Student: The target is an MGMT family protein from Desulfuromonadales: MAEKKTGLLFQCIYTLVKQIPPGYVCSYGCLAQKVGCTARTVGFALSALPARNDVPWQRIVNSRGMISPRADGGRHQLQRDLLEIEGVCFDGTNRIDLIAHGWNFP

The starting binder is a nanobody: QVQLQESGGGLVQAGGSLRLSCAASGNIFNIYFMGWYRQAPGKERELVAGIFDDGRTVYADSVKGRFTISRDNAKNTVYLQMNSLKPEDTAVYYCAVVKTDDSSGREWYQYWGQGTQVTVSS

Predicted structure:
């Protein structure tokens, strides 16, 4: 029962992330509010993605418009590269303008 | 523990074509992403094109329609076909690989080639 409920919650999170188009981002907190869970749960769901997946996990950033620090430097570096190729701009303090690039779910 | 060998760079006139190759060797298990980056003098290195392990591709807007990335899994080689080259494409092109080190995918590593020069004359 608990395993099944977690799977449904994670699938809901992934479904919403898939709706974010290239060039846009959403914070962990804003996504969590839309789903009805916590930002930590969103972070955990994204960390649980297998290497092979179709979820644009790179489009989730923290509330300051920054890529969250991670123990795996390769994933952090790839996230920045993927966002930049999608047209997302980082300023001189490594922040994304969430007014310019923030996604508003319909 | 991954070695990357780029080849195919050179001097070409504007409008011309080049095909870059990058062969991966060593511990090539669990490669998630292979990409071509470029760095022009005085500029930061930028991702130009990439290919995921499931075949999805990404391209910088400046190269869409002109560059094509492809992958030969049997040879662990990624290619960049570069058509309609412009002087602005002049840069050192680097191959990069992002892989995981175990079945859980919890640790991710990035490896780089030494680069190959592409020069496009007007």
């Amino acid at each position: 029962m608990a395993e099944k409920k977690t799977g449904l919650l994670f699938q809901c999170i992934y479904t919403l992330v898939k709706q974010i188009p290239p060039g846009y981002v959403c914070s962990y907190g804003c996504l969590a509010q839309k789903v009805g869970c916590t930002a930590r749960t969103v972070g955990f769901a994204l960390s649980a993605l297998p290497a092979r997946n179709d979820v644009p996990w790179q489009r989730i950033v923290n509330s300051r418009g920054m890529i969250s620090p991670r123990a795996d430097g390769g994933r952090h570096q790839l996230q920045r590269d993927l966002l930049e190729i999608e047209g997302v701009c980082f300023d001189g303090t490594n922040r994304i303008d969430l007014i310019a690039h923030g996604w508003n779910f319909p | 523990q991954v070695q990357l060998q780029e080849s195919g760079g050179g001097l070409v006139q504007a409008g011309g074509s080049l095909r870059l190759s990058c062969a991966a060797s060593g511990n090539i298990f669990n490669i998630y992403f292979m990409g071509w980056y470029r760095q022009a003098p005085g500029k930061e290195r930028e991702l130009v094109a990439g290919i995921f392990d499931d075949g999805r591709t990404v391209y910088a807007d400046s190269v869409k329609g002109r560059f094509t990335i492809s992958r030969d899994n049997a040879k662990n080689t990624v290619y960049l076909q570069m058509n309609s080259l412009k002087p602005e494409d002049t840069a050192v092109y680097y191959c990069a690989v992002v892989k995981t080190d175990d079945s859980s995918g919890r640790e991710w590593y990035q490896y780089w080639g030494q680069g190959t020069q592409v020069t496009v004359s007007s």

How does it sit?

Tutor: Every structure and outcome here is computed, and none is measured. With each chain numbered sequentially, binder F33, L47, F52, V58, A60 and V98 cover a hydrophobic helix face formed by target L78, L82 and I85. Binder Y32, Y37 and R56 hydrogen-bond to target W57, D81 and the N53 backbone, respectively. In CDR3, W108 lies against target D72, G74 and R75.

Student: What does F33H do in the binder's CDR1?

Tutor: It gives a large predicted loss. The phenylalanine rests on target L78 and L82, whereas the mutant cannot be placed reliably. Histidine is probably too polar for these leucines.

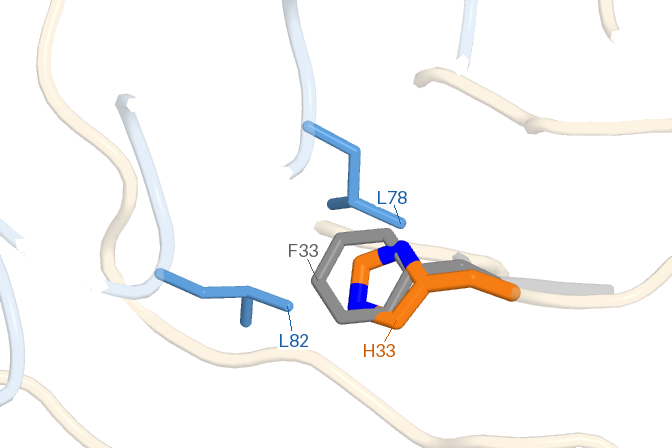
F33H beside target L78 and L82, with the old side chain gray, the new orange and target residues blue. The close-ups each come from a single predicted structure, whose polar contacts are dashed; the discussion ignores those that don't recur across predictions.

Student: And Y32T with W108Q?

Tutor: The pair is predicted to diminish binding greatly. Binder Y32 contacts target A51, W57 and L78, while W108 covers the stretch around target G74. No dependable arrangement emerges without these rings, though their effects cannot be separated.

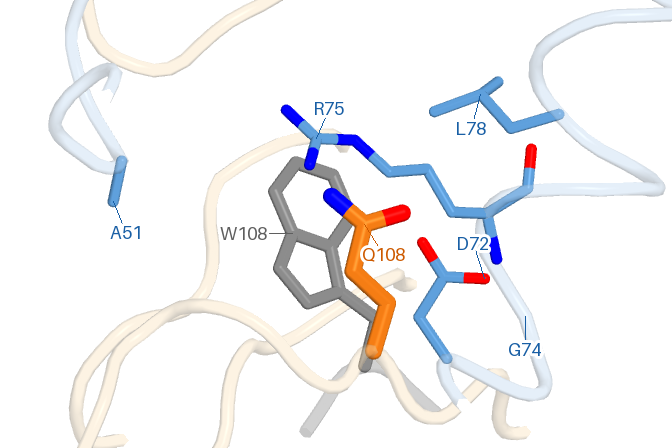
W108Q with target A51, D72, G74, R75 and L78.

Student: What about D53N with W108F?

Tutor: This is predicted to impair binding. Binder D53 only grazes target R52, while W108 is well engaged. The mutant's placement is uncertain; phenylalanine may offer too little surface to replace tryptophan, but D53N could also contribute.

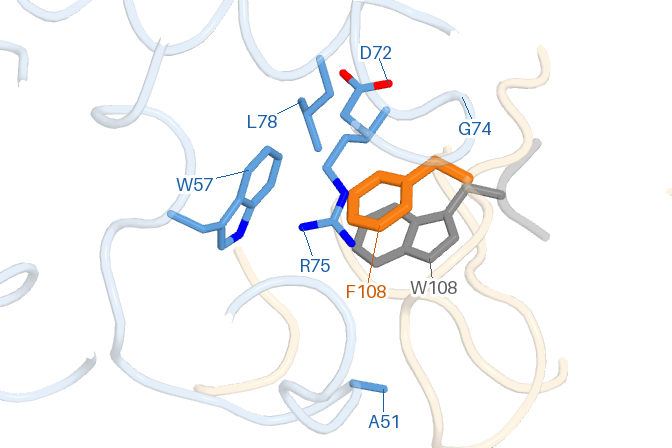
W108F among target A51, W57, D72, G74, R75 and L78.

Student: How does Y59W fare in CDR2?

Tutor: It is predicted to be deleterious. The tyrosine merely brushes target I85, yet the mutant has no trustworthy docking. That marginal contact does not explain the loss.

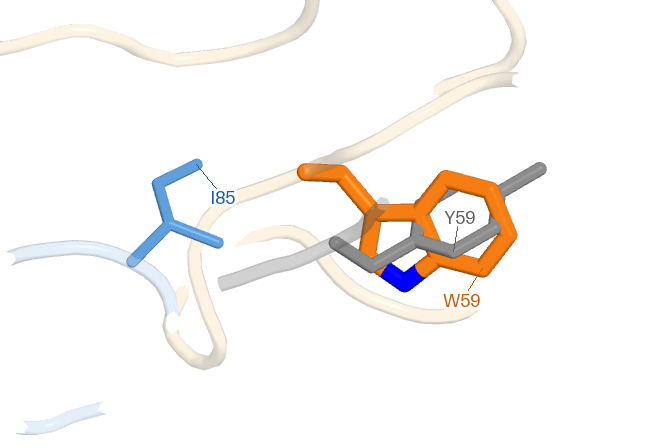
Y59W next to target I85.

Student: What happens with F33Q and R56H?

Tutor: They bring a large predicted loss, with the new contacts unresolved. Glutamine plausibly suits target L78 and L82 less than phenylalanine does, and histidine may not reach the target N53 backbone as arginine does.

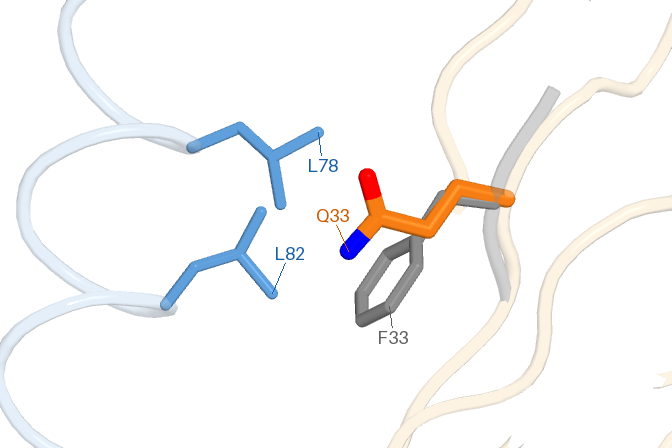
F33Q, overlaid on the earlier design's pose, with target L78 and L82.

Student: And F33V with Y59W?

Tutor: These are predicted to be strongly deleterious, leaving no credible pose. The loss exceeds that of Y59W alone, suggesting that valine, although hydrophobic, is too short to span target L78 and L82.

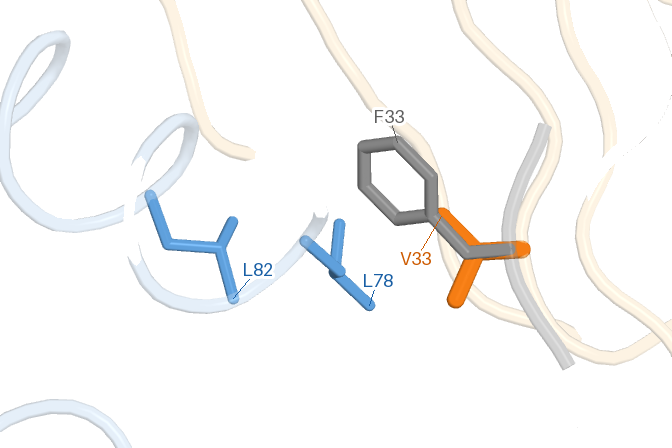
F33V, overlaid on the earlier design's pose, near target L78 and L82.

Student: What comes of D54S with W108Y?

Tutor: A predicted loss. Binder D54 skims target R52 and N53, and the mutant's contacts are unclear. Tyrosine may cover the area around target G74 less well than tryptophan, but neither substitution is isolated.

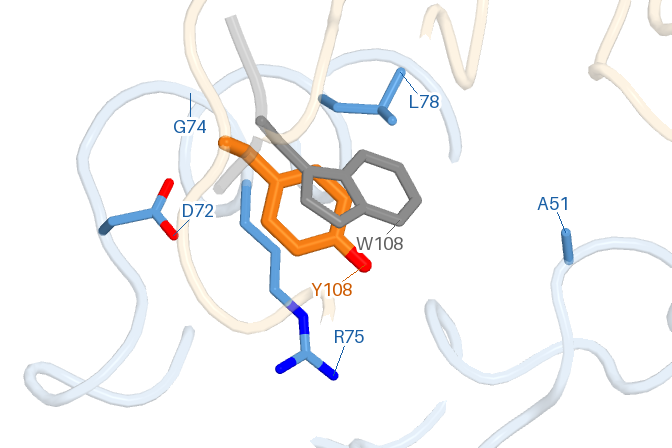
W108Y with target A51, D72, G74, R75 and L78.

Student: How about E107D with Q110W in CDR3?

Tutor: They are predicted to improve binding, and both enter the running best. Binder Q110 hardly reaches target Q77 and D81, whereas W110 lies against target G74, Q77 and L78 and hydrogen-bonds to the G74 backbone. Binder position 107 gives up a faint contact with target D72, and binder V98 loses its packing against target L78. The indole, a broad ring with a hydrogen-bond donor, plausibly helps, though the credit belongs to the pair.

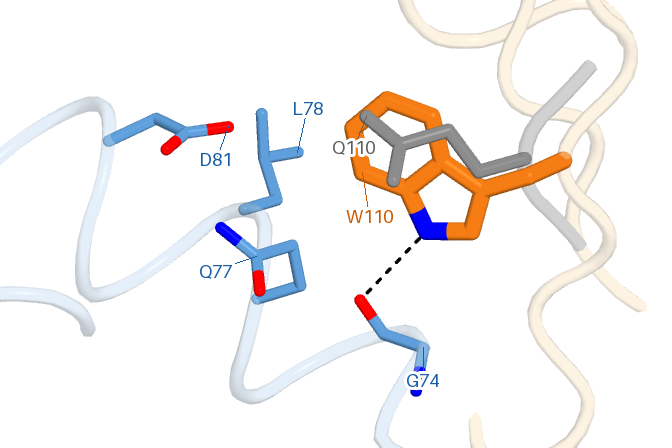
Q110W with target G74, Q77, L78 and D81.

Student: On that background, what do F33L and T100L do?

Tutor: They are predicted to impair binding severely. Binder F33 rests on target L78, and binder T100 just grazes target A51. The mutant cannot be positioned with confidence; leucine may substitute poorly for a flat ring, or crowd position 100.

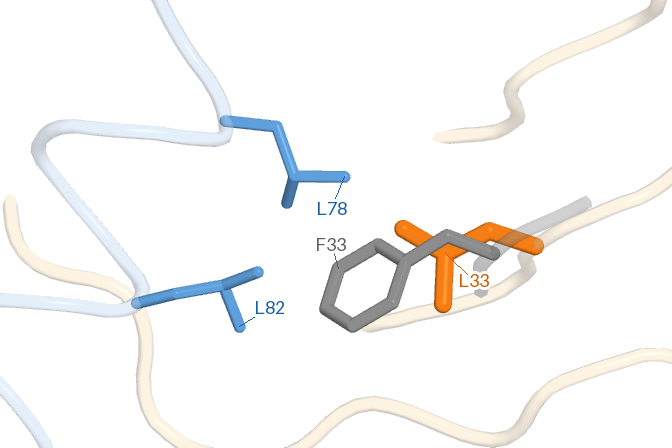
F33L beside target L78 and L82.

Student: And F52L with W110M?

Tutor: This pair is predicted to diminish binding. Binder F52 meets target L82, but L52 finds no consistent partner. Binder M110 keeps target Q77 while losing G74, L78 and the hydrogen bond. Binder V98 regains target L78, apparently without making up for the missing rings.

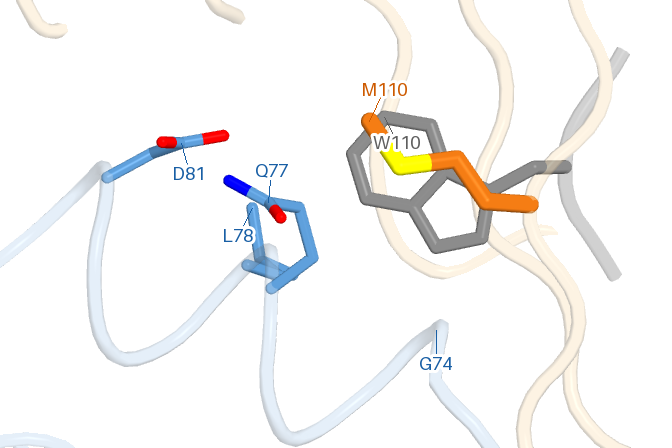
W110M with target G74, Q77, L78 and D81.

Student: What about Y32F with G105L?

Tutor: The result is a predicted loss, with no reliable geometry. Phenylalanine lacks the hydroxyl that presumably bonds to target W57. However, binder G105, which has no stable target contact, may give CDR3 useful flexibility, so the cause stays open.

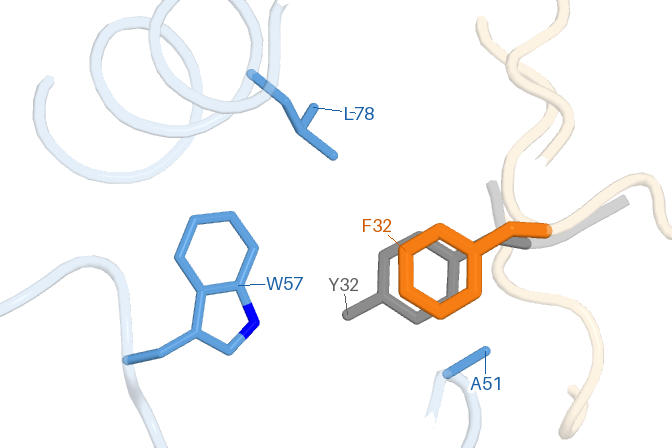
Y32F near target A51, W57 and L78.

Student: How do V58R and W108Y fare?

Tutor: They are predicted to be highly deleterious. In the running best, V58 meets target I85, and W108 spans target W57, G74, R75 and L78. The mutant's fit is undetermined, but a charge beside isoleucine and a smaller ring could both cost packing.

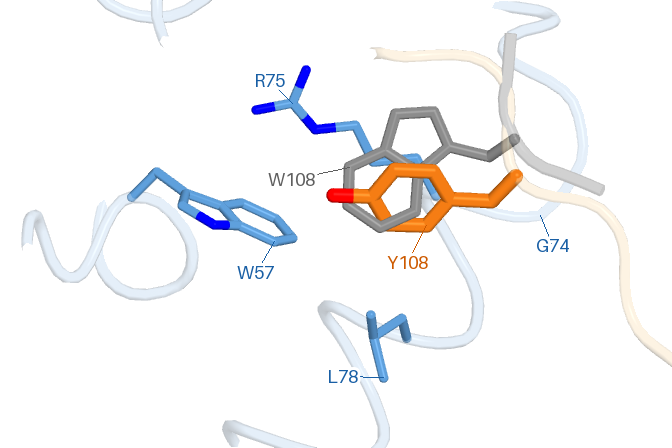
W108Y among target W57, G74, R75 and L78.

Student: And Y32N with Y59W?

Tutor: That is a large predicted loss, without a convincing pose. Y59W is already unfavorable alone in the starting design, and asparagine may be too short to keep any of tyrosine's contacts with target A51, W57 and L78.

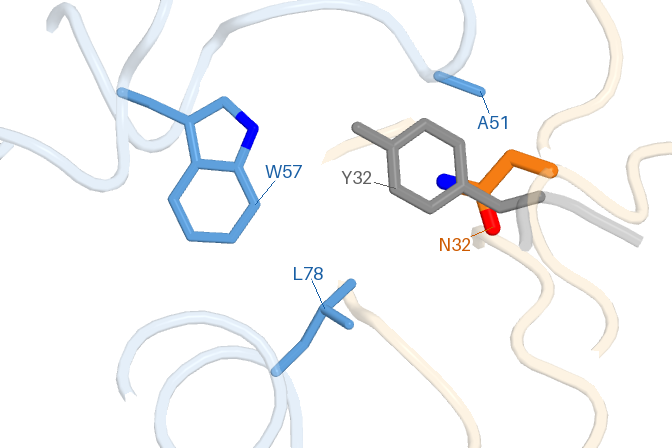
Y32N with target A51, W57 and L78.

Student: What do D54S and Y59N do?

Tutor: They are predicted to boost binding greatly, and both join the running best. Before and after, these positions only brush target N53 and I85, respectively. Elsewhere, binder F33 regains target L82, and binder W108 gains packing and a backbone hydrogen bond with target D72. The benefit looks indirect, and local contacts explain neither substitution's share.

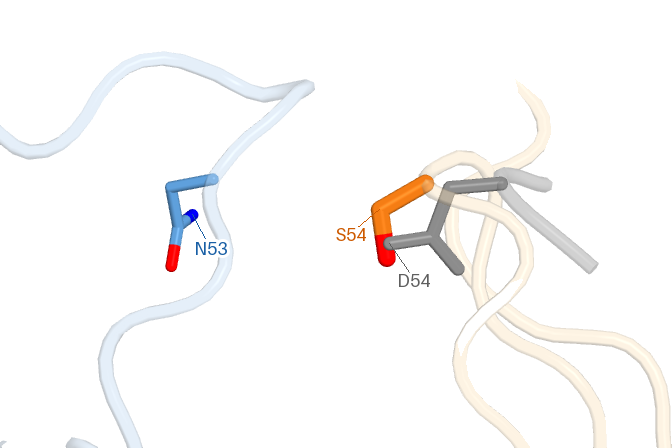
D54S beside target N53.

Student: What about Y32Q?

Tutor: It is predicted to be beneficial and is carried forward. Glutamine keeps target A51 but gives up target L78 and the W57 hydrogen bond, while binder V98 returns to L78. So that bond appears dispensable here, and a slimmer side chain may let neighboring residues settle closer.

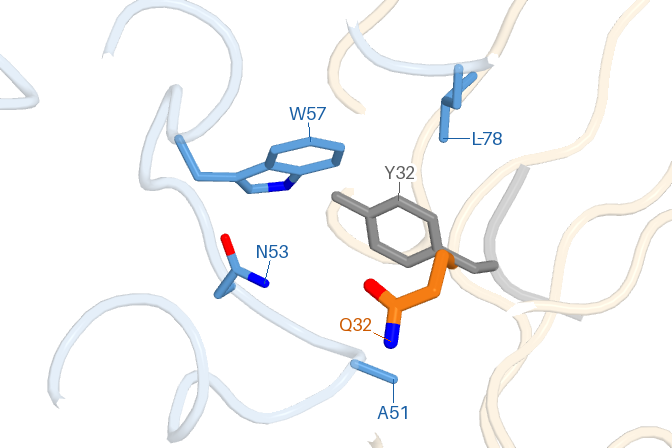
Y32Q with target A51, N53, W57 and L78.

Student: And S54Y with W110H?

Tutor: A large predicted loss follows, and the mutant's placement is doubtful. Histidine probably cannot match tryptophan's coverage of target G74, Q77 and L78, while tyrosine may crowd the spot where serine skirts target N53.

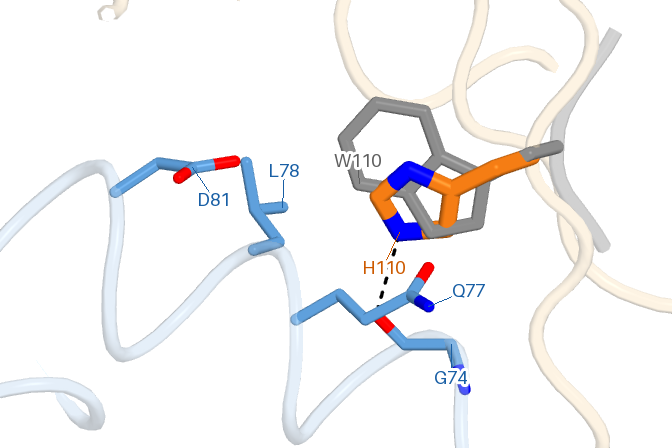
W110H with target G74, Q77, L78 and D81.

Student: How about V58P with D107L?

Tutor: They are predicted to impair binding. Proline retains valine's contact with target I85, and leucine removes a like-charge pairing with target D72. Binder S54 gains contact with target D54, but binder W108 loses target L78. Perhaps a shifted fit outweighs the relief of repulsion.

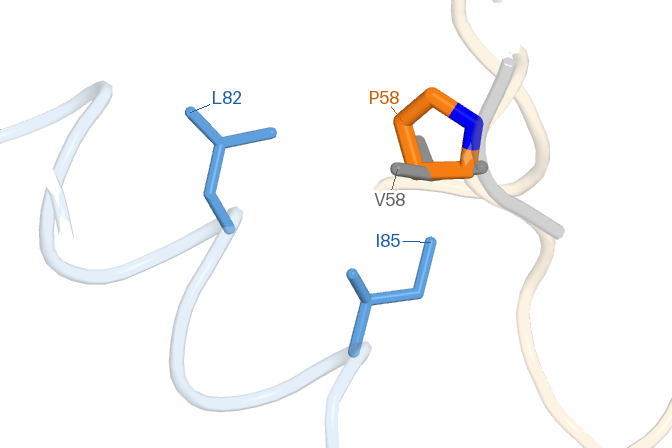
V58P near target L82 and I85.

Student: What does W110R do?

Tutor: It is predicted to diminish binding sharply. Arginine keeps target Q77 and forms a salt bridge with target D81, but loses the packing against target G74 and L78 and the backbone hydrogen bond. Binder W108 also loses packing against target D72 and L78. This single substitution suggests that the indole's fit matters more than a charge pair.

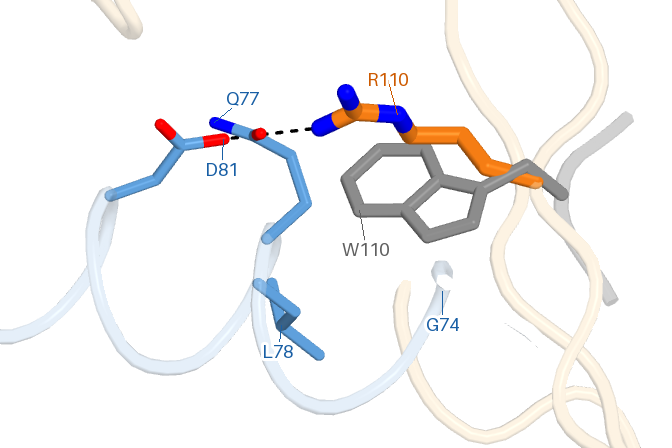
W110R with target G74, Q77, L78 and D81.

Student: And R106S?

Tutor: It is predicted to be neutral, so the running best stands. Both side chains scarcely reach target D72, consistent with a peripheral position.

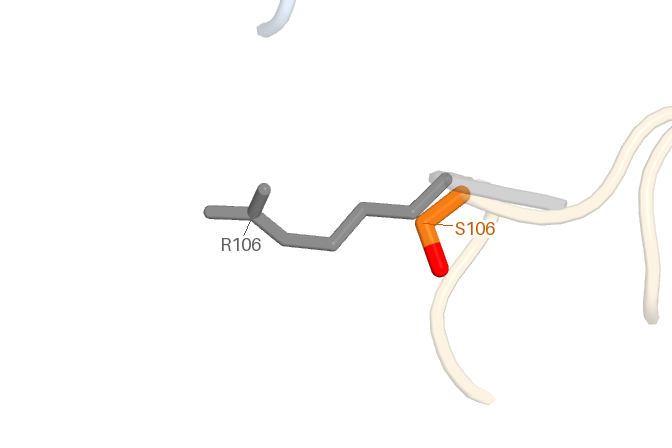
R106S, with no target residue close enough to draw.

Student: Which design is best overall?

Tutor: The one carrying Y32Q, D54S, Y59N, E107D and Q110W, a large predicted gain over the start, with a moderately confident interface: QVQLQESGGGLVQAGGSLRLSCAASGNIFNIQFMGWYRQAPGKERELVAGIFDSGRTVNADSVKGRFTISRDNAKNTVYLQMNSLKPEDTAVYYCAVVKTDDSSGRDWYWYWGQGTQVTVSS

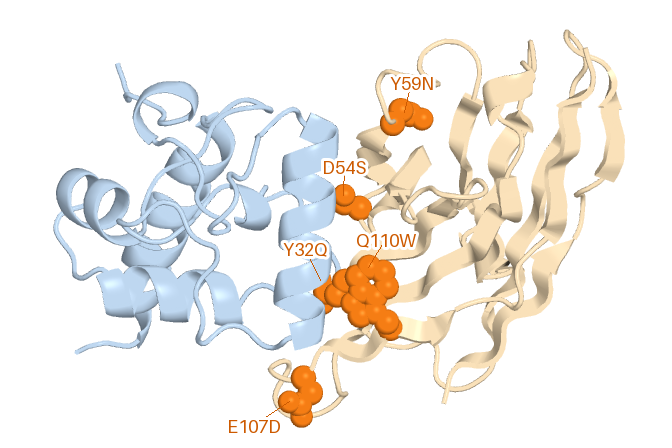
The final complex, with the target pale blue, the binder pale orange and substituted side chains as orange spheres.

Student: What does this target want from a binder?

Tutor: The predictions favor broad hydrophobic coverage centered on target L78. That means phenylalanine at binder position 33 and tryptophans at 108 and 110, the latter also bonding to the target G74 backbone. Binder F52 and V98 add contacts with target L82 and L78, respectively; binder L47, V58 and A60 surround target I85; and binder Y37 bonds to target D81. None of these supporting positions is varied alone.

At the binder's rim, the predictions favor glutamine at 32, and serine at 54 together with asparagine at 59. They disfavor tryptophan at 59 and smaller or more polar replacements at 33, 108 and 110, even one that adds a salt bridge, though the evidence at 108 comes only from paired substitutions.